# Reshaping a nanobody against a YbjN domain

The binder in this story, a nanobody, covers a stretch of β-sheet on a YbjN domain-containing protein from Cytophagales, along with an acidic loop and a lysine from a nearby helix. All structures and binding effects here come from computation, not experiment.

Target sequence: MNRKKLENIESLLQELSVELHGQYTEYSDDTVILTVPVDKDETEFQSVKGYVVDKEPGKQVVILTGTVCTLHDHPSVDYLDLLKRNYQMVYCKLTITDEDYLEVEAATYYNYATADEVEAMIKEVATRTYELKKEFK

Starting nanobody: QVQLVESGGGLVRTGGSLRLSCAASGSIDSINMAKWYRQAPGLQREWIATIFHNGFTKYASSVEGRFTGSRENEETVYLYLNNLEPEDTAVYYCEVNMLINDRTYWGQGTQVTVSS

Computed backbone of the complex, before any changes:
């Protein structure tokens, strides 16, 4: 059996989901899904996928993503506008996957980040993804 | 292609009970959360319950204590409607967010009619 990649990060992400009044779901050995509220009444929720990659020996990067849409449904999208929106973000960046999905992503080395920073990353990924999903319906 | 099917509606007398079902088919994905709404003629759609992946359920105050949400399996949730009253008459809709693809789907609705 493969060792869990998220063992140390899992505890942090689970604790943060509780603090954010959200739900924590284990999806696979290396991937979790955080479902957090994005409105004050806590009636609207957005899923944020969390996983880990090993960028360098002994250094893990935690990655938090939200999927906005497939760009195949939006052939007239203004890529310059999307790129300019990155200037407005604190922790996040808009990315396009090899499969042409528009995503909101935040990433950090686990050893360097504070719990407050990871919490802020979760909130920004969730909020930005939720807003963009509504825009790109 | 995910399809949502709501079922379980019907005609019942005041005080009766129904079990509504919301089933997602056409995918190996699972339900991350399911929201139940209802809409009576001439009224706005009303949120009534949210069922999460682990089975935890939040309720609107208008139905709390009478309605119970539960998760049957990865693709199906239920909403148990107890002690029904004529004002519960509405079309009940399920909105489902899937776990892996994070997409949201709506069903066609199922009619609940509560007679005096």
């Amino acid at each position: 059996m493969n060792r869990k990649k998220l063992e140390n990060i899992e505890s942090l992400l689970q604790e943060l989901s509780v603090e954010l009044h959200g739900q924590y779901t284990e999806y696979s050995d290396d991937t979790v899904i955080l479902t957090v509220p994005v409105d004050k009444d806590e009636t609207e929720f957005q899923s944020v996928k969390g996983y880990v990659v090993d960028k360098e020996p002994g250094k893990q990067v935690v990655i938090l993503t939200g999927t906005v849409c497939t760009l195949h449904d939006h052939p007239s999208v203004d890529y310059l506008d999307l790129l300019k929106r990155n200037y407005q973000m604190v922790y996040c960046k808009l990315t396009i996957t090899d499969e042409d999905y528009l995503e909101v992503e935040a990433a950090t080395y686990y050893n360097y980040a504070t719990a407050d920073e990871v919490e802020a990353m979760i909130k920004e990924v969730a909020t930005r993804t939720y807003e963009l999903k509504k825009e790109f319906k | 292609q995910v399809q949502l099917v709501e079922s379980g509606g019907g005609l019942v007398r005041t005080g009766g009970s129904l079990r509504l079902s919301c089933a997602a088919s056409g995918s190996i994905d699972s339900i991350n959360m399911a929201k139940w709404y209802r809409q009576a003629p001439g009224l706005q759609r009303e949120w009534i319950a949210t069922i999460f992946h682990n089975g935890f359920t939040k309720y609107a105050s208008s139905v709390e204590g009478r309605f119970t949400g539960s998760r049957e399996n990865e693709e199906t949730v239920y909403l148990y409607l107890n002690n029904l009253e004529p004002e519960d008459t509405a079309v009940y809709y399920c909105e489902v967010n899937m776990l892996i693809n994070d997409r949201t789907y709506w069903g066609q609705g199922t009619q609940v009619t509560v007679s005096s």

Numbering runs sequentially along each chain, not by an antibody scheme. Each variant is built on, and compared with, the best design so far, called the incumbent. Residues belong to the binder unless marked as the target's.

## 1. F56D, D102G, R103L

In CDR2, F56 grazes target Q23. In CDR3, D102 hydrogen-bonds to target Q46 and forms a salt bridge with target K133, while R103 has no steady partner.

One would expect this variant to bind more tightly than the starting design, and it becomes the incumbent. D56 still grazes, and G102 gives up the bridge, but L103 settles against target T67, C69 and Y101. New hydrogen bonds link I100, N101 and T104 to target K49, T67 and K133, respectively. The loop may sit better, though no single replacement can be credited.

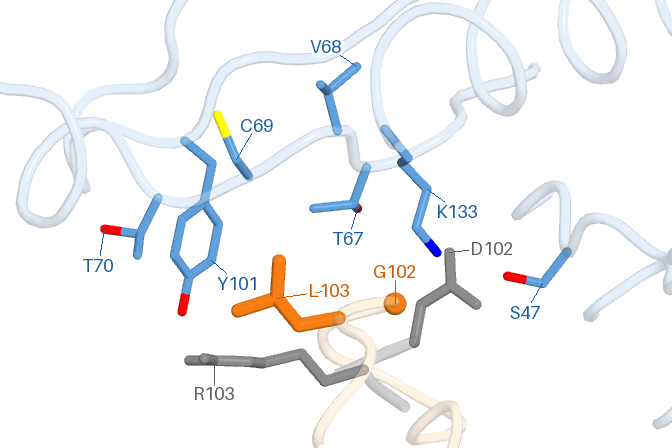
D102G and R103L near target T67, C69, Y101 and K133, with old side chains gray, new ones orange and target residues blue. These views use one predicted model apiece and draw its polar contacts as dashes; only those that persist from model to model count as bonds in the text.

## 2. D56G, N97H, L99I, I100L

D56 skims target Q23, and N97 hydrogen-bonds to target S47. L99 rests on target T25 and I33, and I100 on target Y27.

Predicted binding is weaker. H97 loses the S47 bond, I99 shifts from target T25 to Y27, and N101 loses its backbone bond to target T67. L100 keeps its contacts, so the cost may lie elsewhere.

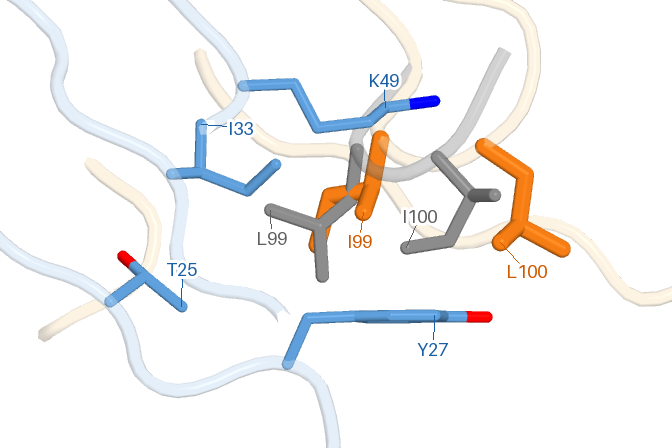
L99I and I100L beside target T25, Y27, I33 and K49.

## 3. N54Y, D56Y, K58R, G102N

N54 hydrogen-bonds to target Q23, which D56 brushes. K58 bonds to the backbone of target E42, and G102 lightly touches target S47, T67 and K133.

The likely effect is that binding gets much weaker. No reliable bound arrangement emerges. Every side chain grows, so crowding is one possibility.

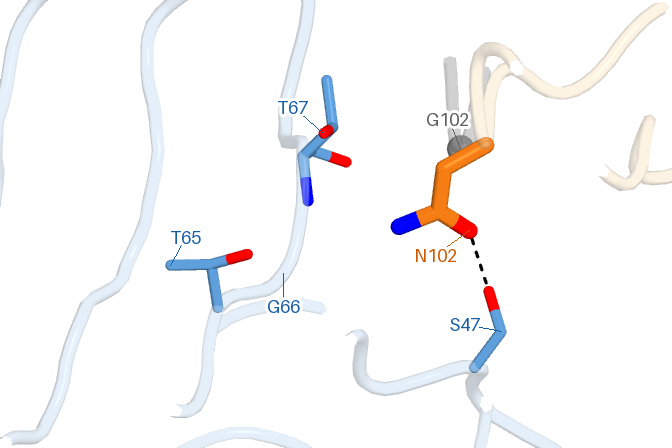
G102N near target S47 and T67.

## 4. T104D

T104 hydrogen-bonds to target K133 on the helix.

With T104D, the modelled hold on the target tightens, and this variant becomes the incumbent. D104 lies against the lysine and forms a salt bridge. As the only change, it suggests that a negative charge suits this spot better than a neutral hydroxyl.

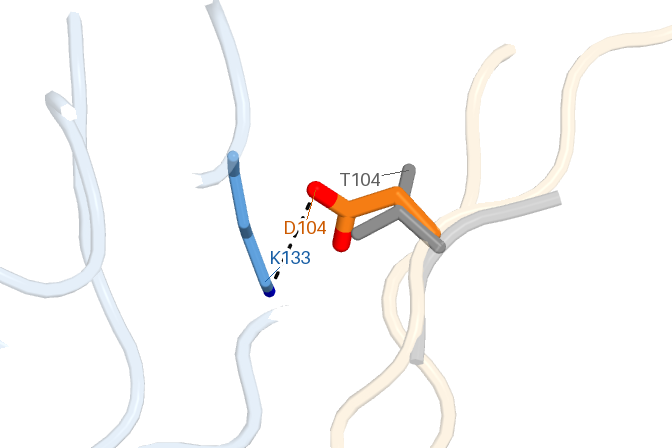
T104D beside target K133.

## 5. F52Y, L99A, I100V

F52 lies against target Q23 and F45. L99 covers target T25 and I33, and I100 meets target Y27.

One would expect this variant to bind far more weakly. Y52 and V100 keep their partners, but A99 touches target Y27 in place of T25 and I33. A salt bridge the incumbent makes between K58 and target E42 also goes. Lost nonpolar coverage plausibly contributes.

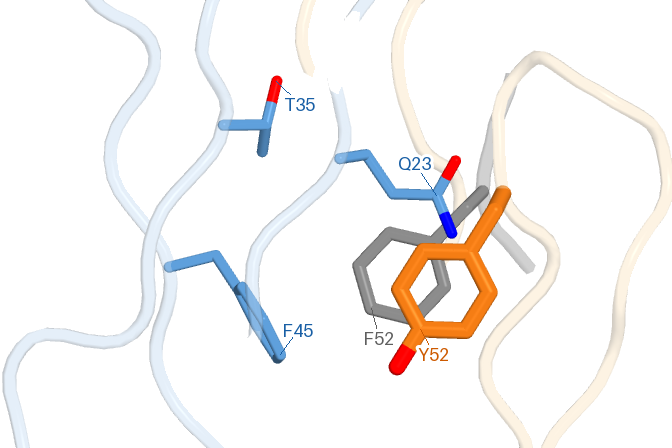
F52Y among target Q23, T35 and F45.

## 6. K58V, L99F, I100L, D104G

K58 pairs with target E42 and leans on target F45. L99 and I100 cover target T25, I33 and Y27, while D104 pairs with target K133.

Computed binding is much weaker, and the binder's placement becomes uncertain. Removing the charge at 104 is a suspect, though the other replacements could matter as much.

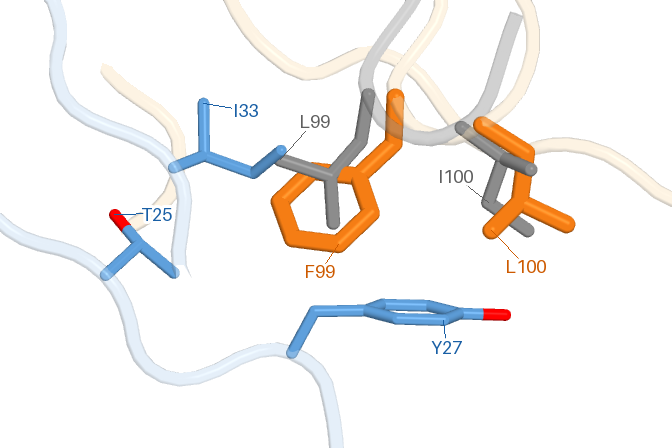
L99F and I100L near target T25, Y27 and I33.

## 7. F52Y, N54I, L99M, G102F

F52 contacts target Q23 and F45, N54 bonds to that Q23, and L99 meets target T25 and I33. The backbone of G102 now bonds to target K133.

The likely effect is a large drop in binding, with no trustworthy complex to inspect. Isoleucine cannot reproduce asparagine's side-chain hydrogen bond, and phenylalanine may not fit where glycine sat.

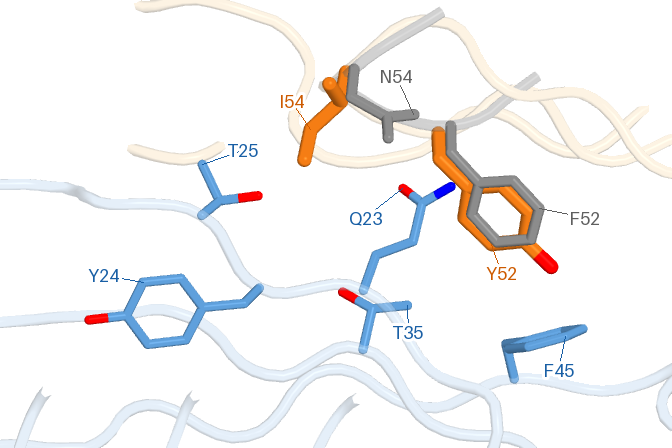
F52Y and N54I near target Q23, T25 and F45.

## 8. K35E, F52L, L103F, D104I

K35, in CDR1, bonds to the backbone of target T43 and pairs with target E44. F52 rests on target Q23 and F45, L103 on target T67 and C69, and D104 on target K133.

The predicted hold loosens sharply, and the binder finds no dependable position. E35 would face an acidic loop with a like charge, and I104 cannot form a salt bridge, so electrostatics may be partly responsible.

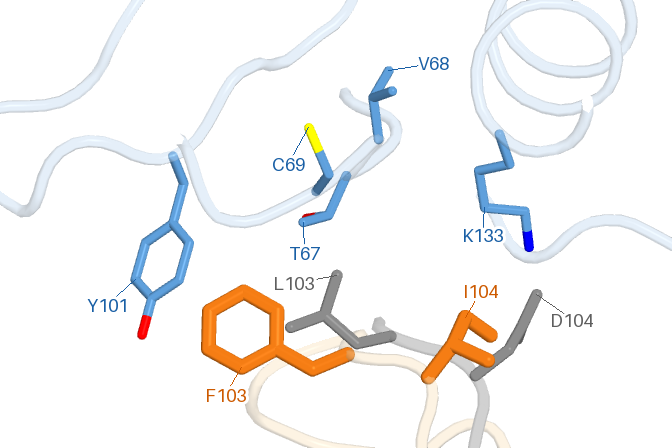
L103F and D104I near target T67, C69, Y101 and K133.

## 9. L103E

L103 sits against target T67 and C69.

One would expect the L103E variant to bind more weakly. Glutamate leaves those residues to touch and hydrogen-bond with target Y101, and K35 loses its bond to target T43. The new polar contact apparently cannot repay the lost nonpolar fit.

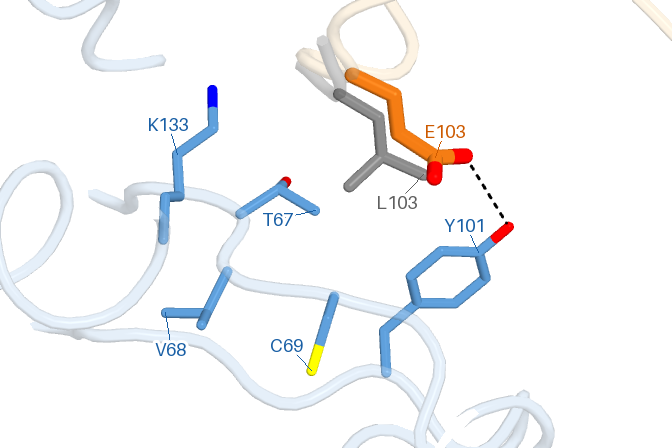
L103E near target T67, C69 and Y101.

## 10. D104K

D104 forms a salt bridge with target K133.

Binding after D104K is predicted to be much weaker. K104 makes no lasting contact, probably because the lysines repel. Across these single replacements, the predicted order at 104 is acidic, then neutral, then basic.

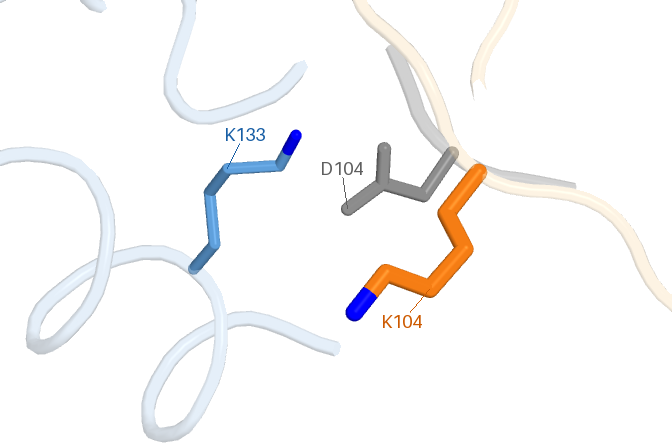
D104K beside target K133.

## 11. S30G, D56F, G102D, L103E

S30 has no steady partner, and D56 grazes target Q23. The G102 backbone bonds to target K133, and L103 contacts target T67 and C69.

The likely effect is that binding gets far weaker. D102 bonds to target Q46 and S47 and pairs with target K133, but E103 only skims target Y101. K35, N97 and N101 lose hydrogen bonds to the target. The drop exceeds that of L103E alone, so an added salt bridge is no guarantee of a better interface.

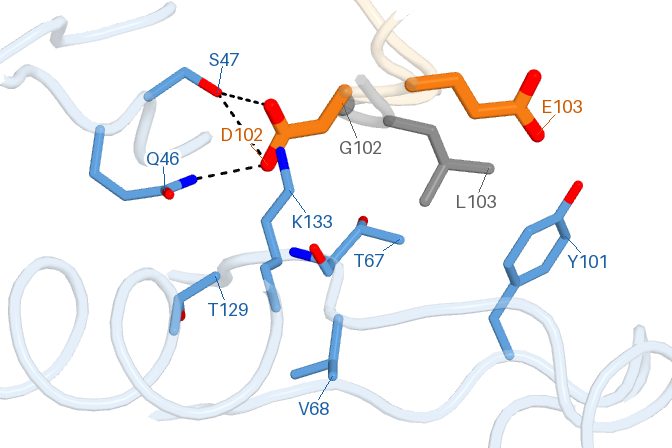
G102D and L103E near target Q46, S47, Y101 and K133.

## 12. F52I, G102S, L103V, D104N

F52 lies against target Q23 and F45. G102 and D104 both engage target K133, with L103 between them on target T67 and C69.

The modelled hold loosens greatly, leaving no credible bound structure. Smaller side chains at 52 and 103 and a neutral one at 104 could each contribute.

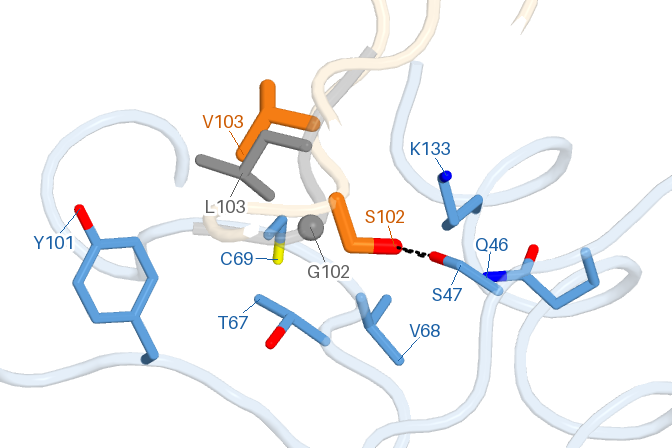
G102S, L103V near target S47, T67, C69 and K133.

## 13. D56R, N97T, I100R

D56 brushes target Q23, and N97 bonds to target S47. I100 rests on target Y27, with its backbone bonded to target K49.

One would expect this variant to bind more weakly. R100 keeps those contacts and adds a hydrogen bond to Y27, but T97 loses the S47 bond and K35 loses its bond to target T43. As in variant 2, replacing N97 accompanies a predicted decline, though never in isolation.

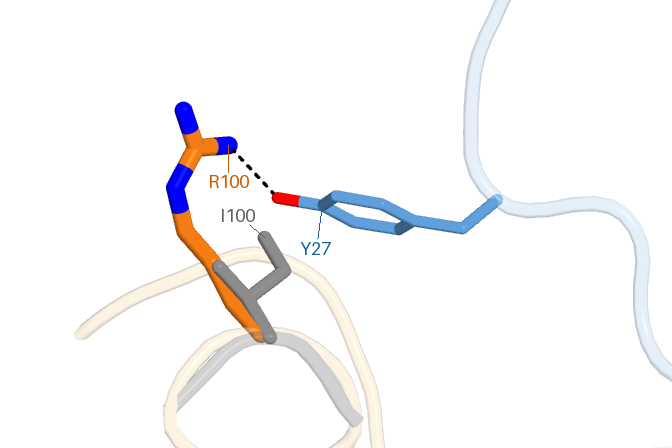
I100R beside target Y27.

## 14. H53S, I100V, L103I, D104Y

H53 leans on target T25, and I100 on target Y27. L103 meets target T67 and C69, and D104 pairs with target K133.

Computed binding is much weaker, with no convincing placement of the binder. Losing the acid at 104 again fits the result, but there are no contacts to confirm the cause.

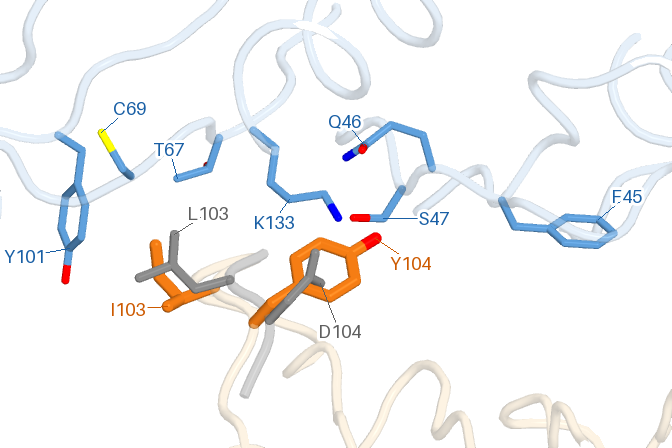
L103I and D104Y near target T67, C69 and K133.

## 15. S30P, T50I, K58L, N101D

S30 and T50 have no steady partners. K58 pairs with target E42 and touches target F45, while the N101 backbone bonds to target T67.

The likely effect is that binding gets stronger, and this variant becomes the incumbent. I50 and L58 both nestle against target F45, D101 keeps the backbone bond, and P30 stays clear of the target. Surrounding the aromatic ring with nonpolar side chains may outweigh the lost salt bridge, though these replacements are not tested separately.

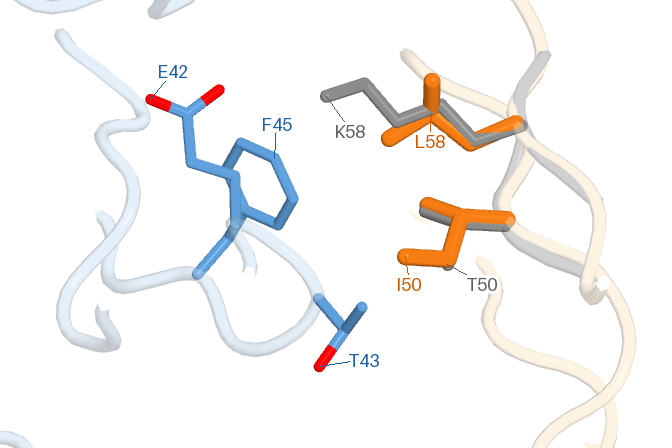
K58L and T50I near target E42, T43 and F45.

## 16. F52E, H53D, I100F

F52 contacts target Q23 and F45, H53 meets target T25, and I100 rests on target Y27.

The predicted hold loosens markedly. E52 and D53 hydrogen-bond to target Q23 and T25, and F100 lies against target Y27 and K49. However, positions 50, 52 and 58 all lose target F45, and N97 loses target S47. A charge at 52 probably disrupts the nonpolar cluster.

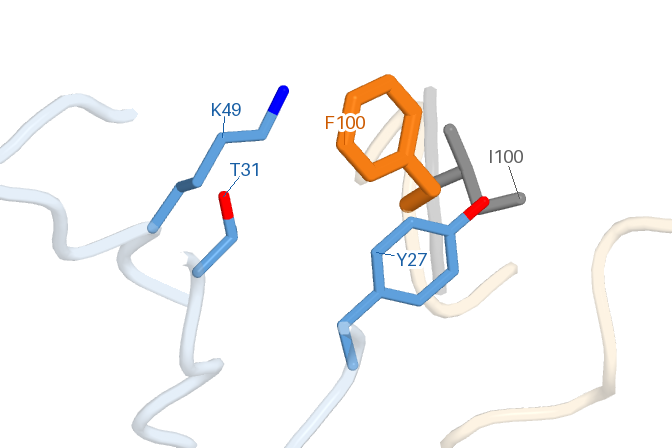
I100F near target Y27 and K49.

## 17. F52Y

F52 sits against target Q23 and F45, which I50 and L58 also touch.

One would expect the F52Y variant to bind more weakly. Tyrosine keeps the same partners, but L58 loses target F45. Even an added hydroxyl seems to disturb this cluster.

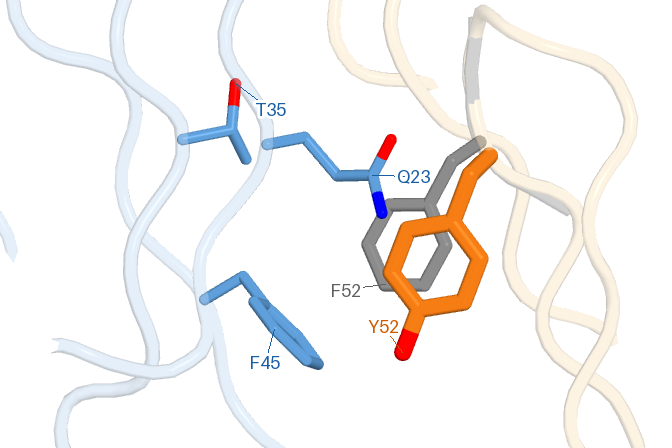
F52Y beside target Q23, T35 and F45.

## What this target wants

The best design is variant 15, which carries S30P, T50I, F56D, K58L, N101D, D102G, R103L and T104D. It is predicted to bind far better than the start, with a confidently modelled interface.

Final nanobody: QVQLVESGGGLVRTGGSLRLSCAASGSIDPINMAKWYRQAPGLQREWIAIIFHNGDTLYASSVEGRFTGSRENEETVYLYLNNLEPEDTAVYYCEVNMLIDGLDYWGQGTQVTVSS

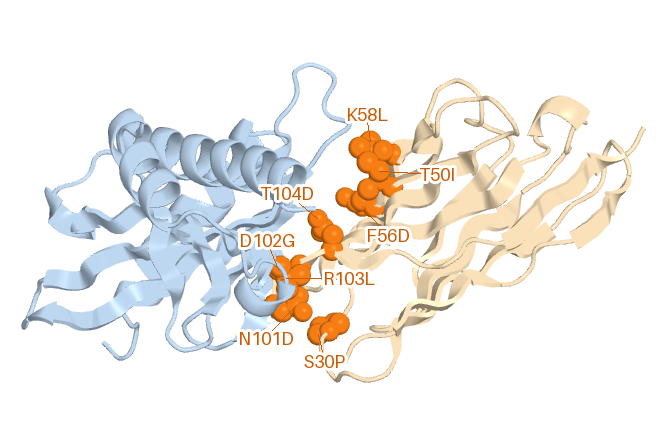
The final complex, with the target pale blue, the binder pale orange and side chains that differ from the start as orange spheres.

The predictions favor a nonpolar collar around target F45, formed by M33, I50, F52 and L58, with phenylalanine preferred to tyrosine at 52. In CDR3, they favor leucine at 103 against target T67 and C69, and aspartate at 104 facing target K133. Single replacements support the choices at 52, 103 and 104.

Less directly, they favor keeping L99 and I100 over target T25, I33 and Y27, and glycine at 102 in a stretch that hydrogen-bonds to the target through its backbone. The same goes for K35 at the acidic loop, and for N54 and N97 opposite target Q23 and S47.

What they disfavor is a positive charge at 104, an acid at 103, a more polar side chain at 52, and new hydrogen bonds bought at the expense of nonpolar fit.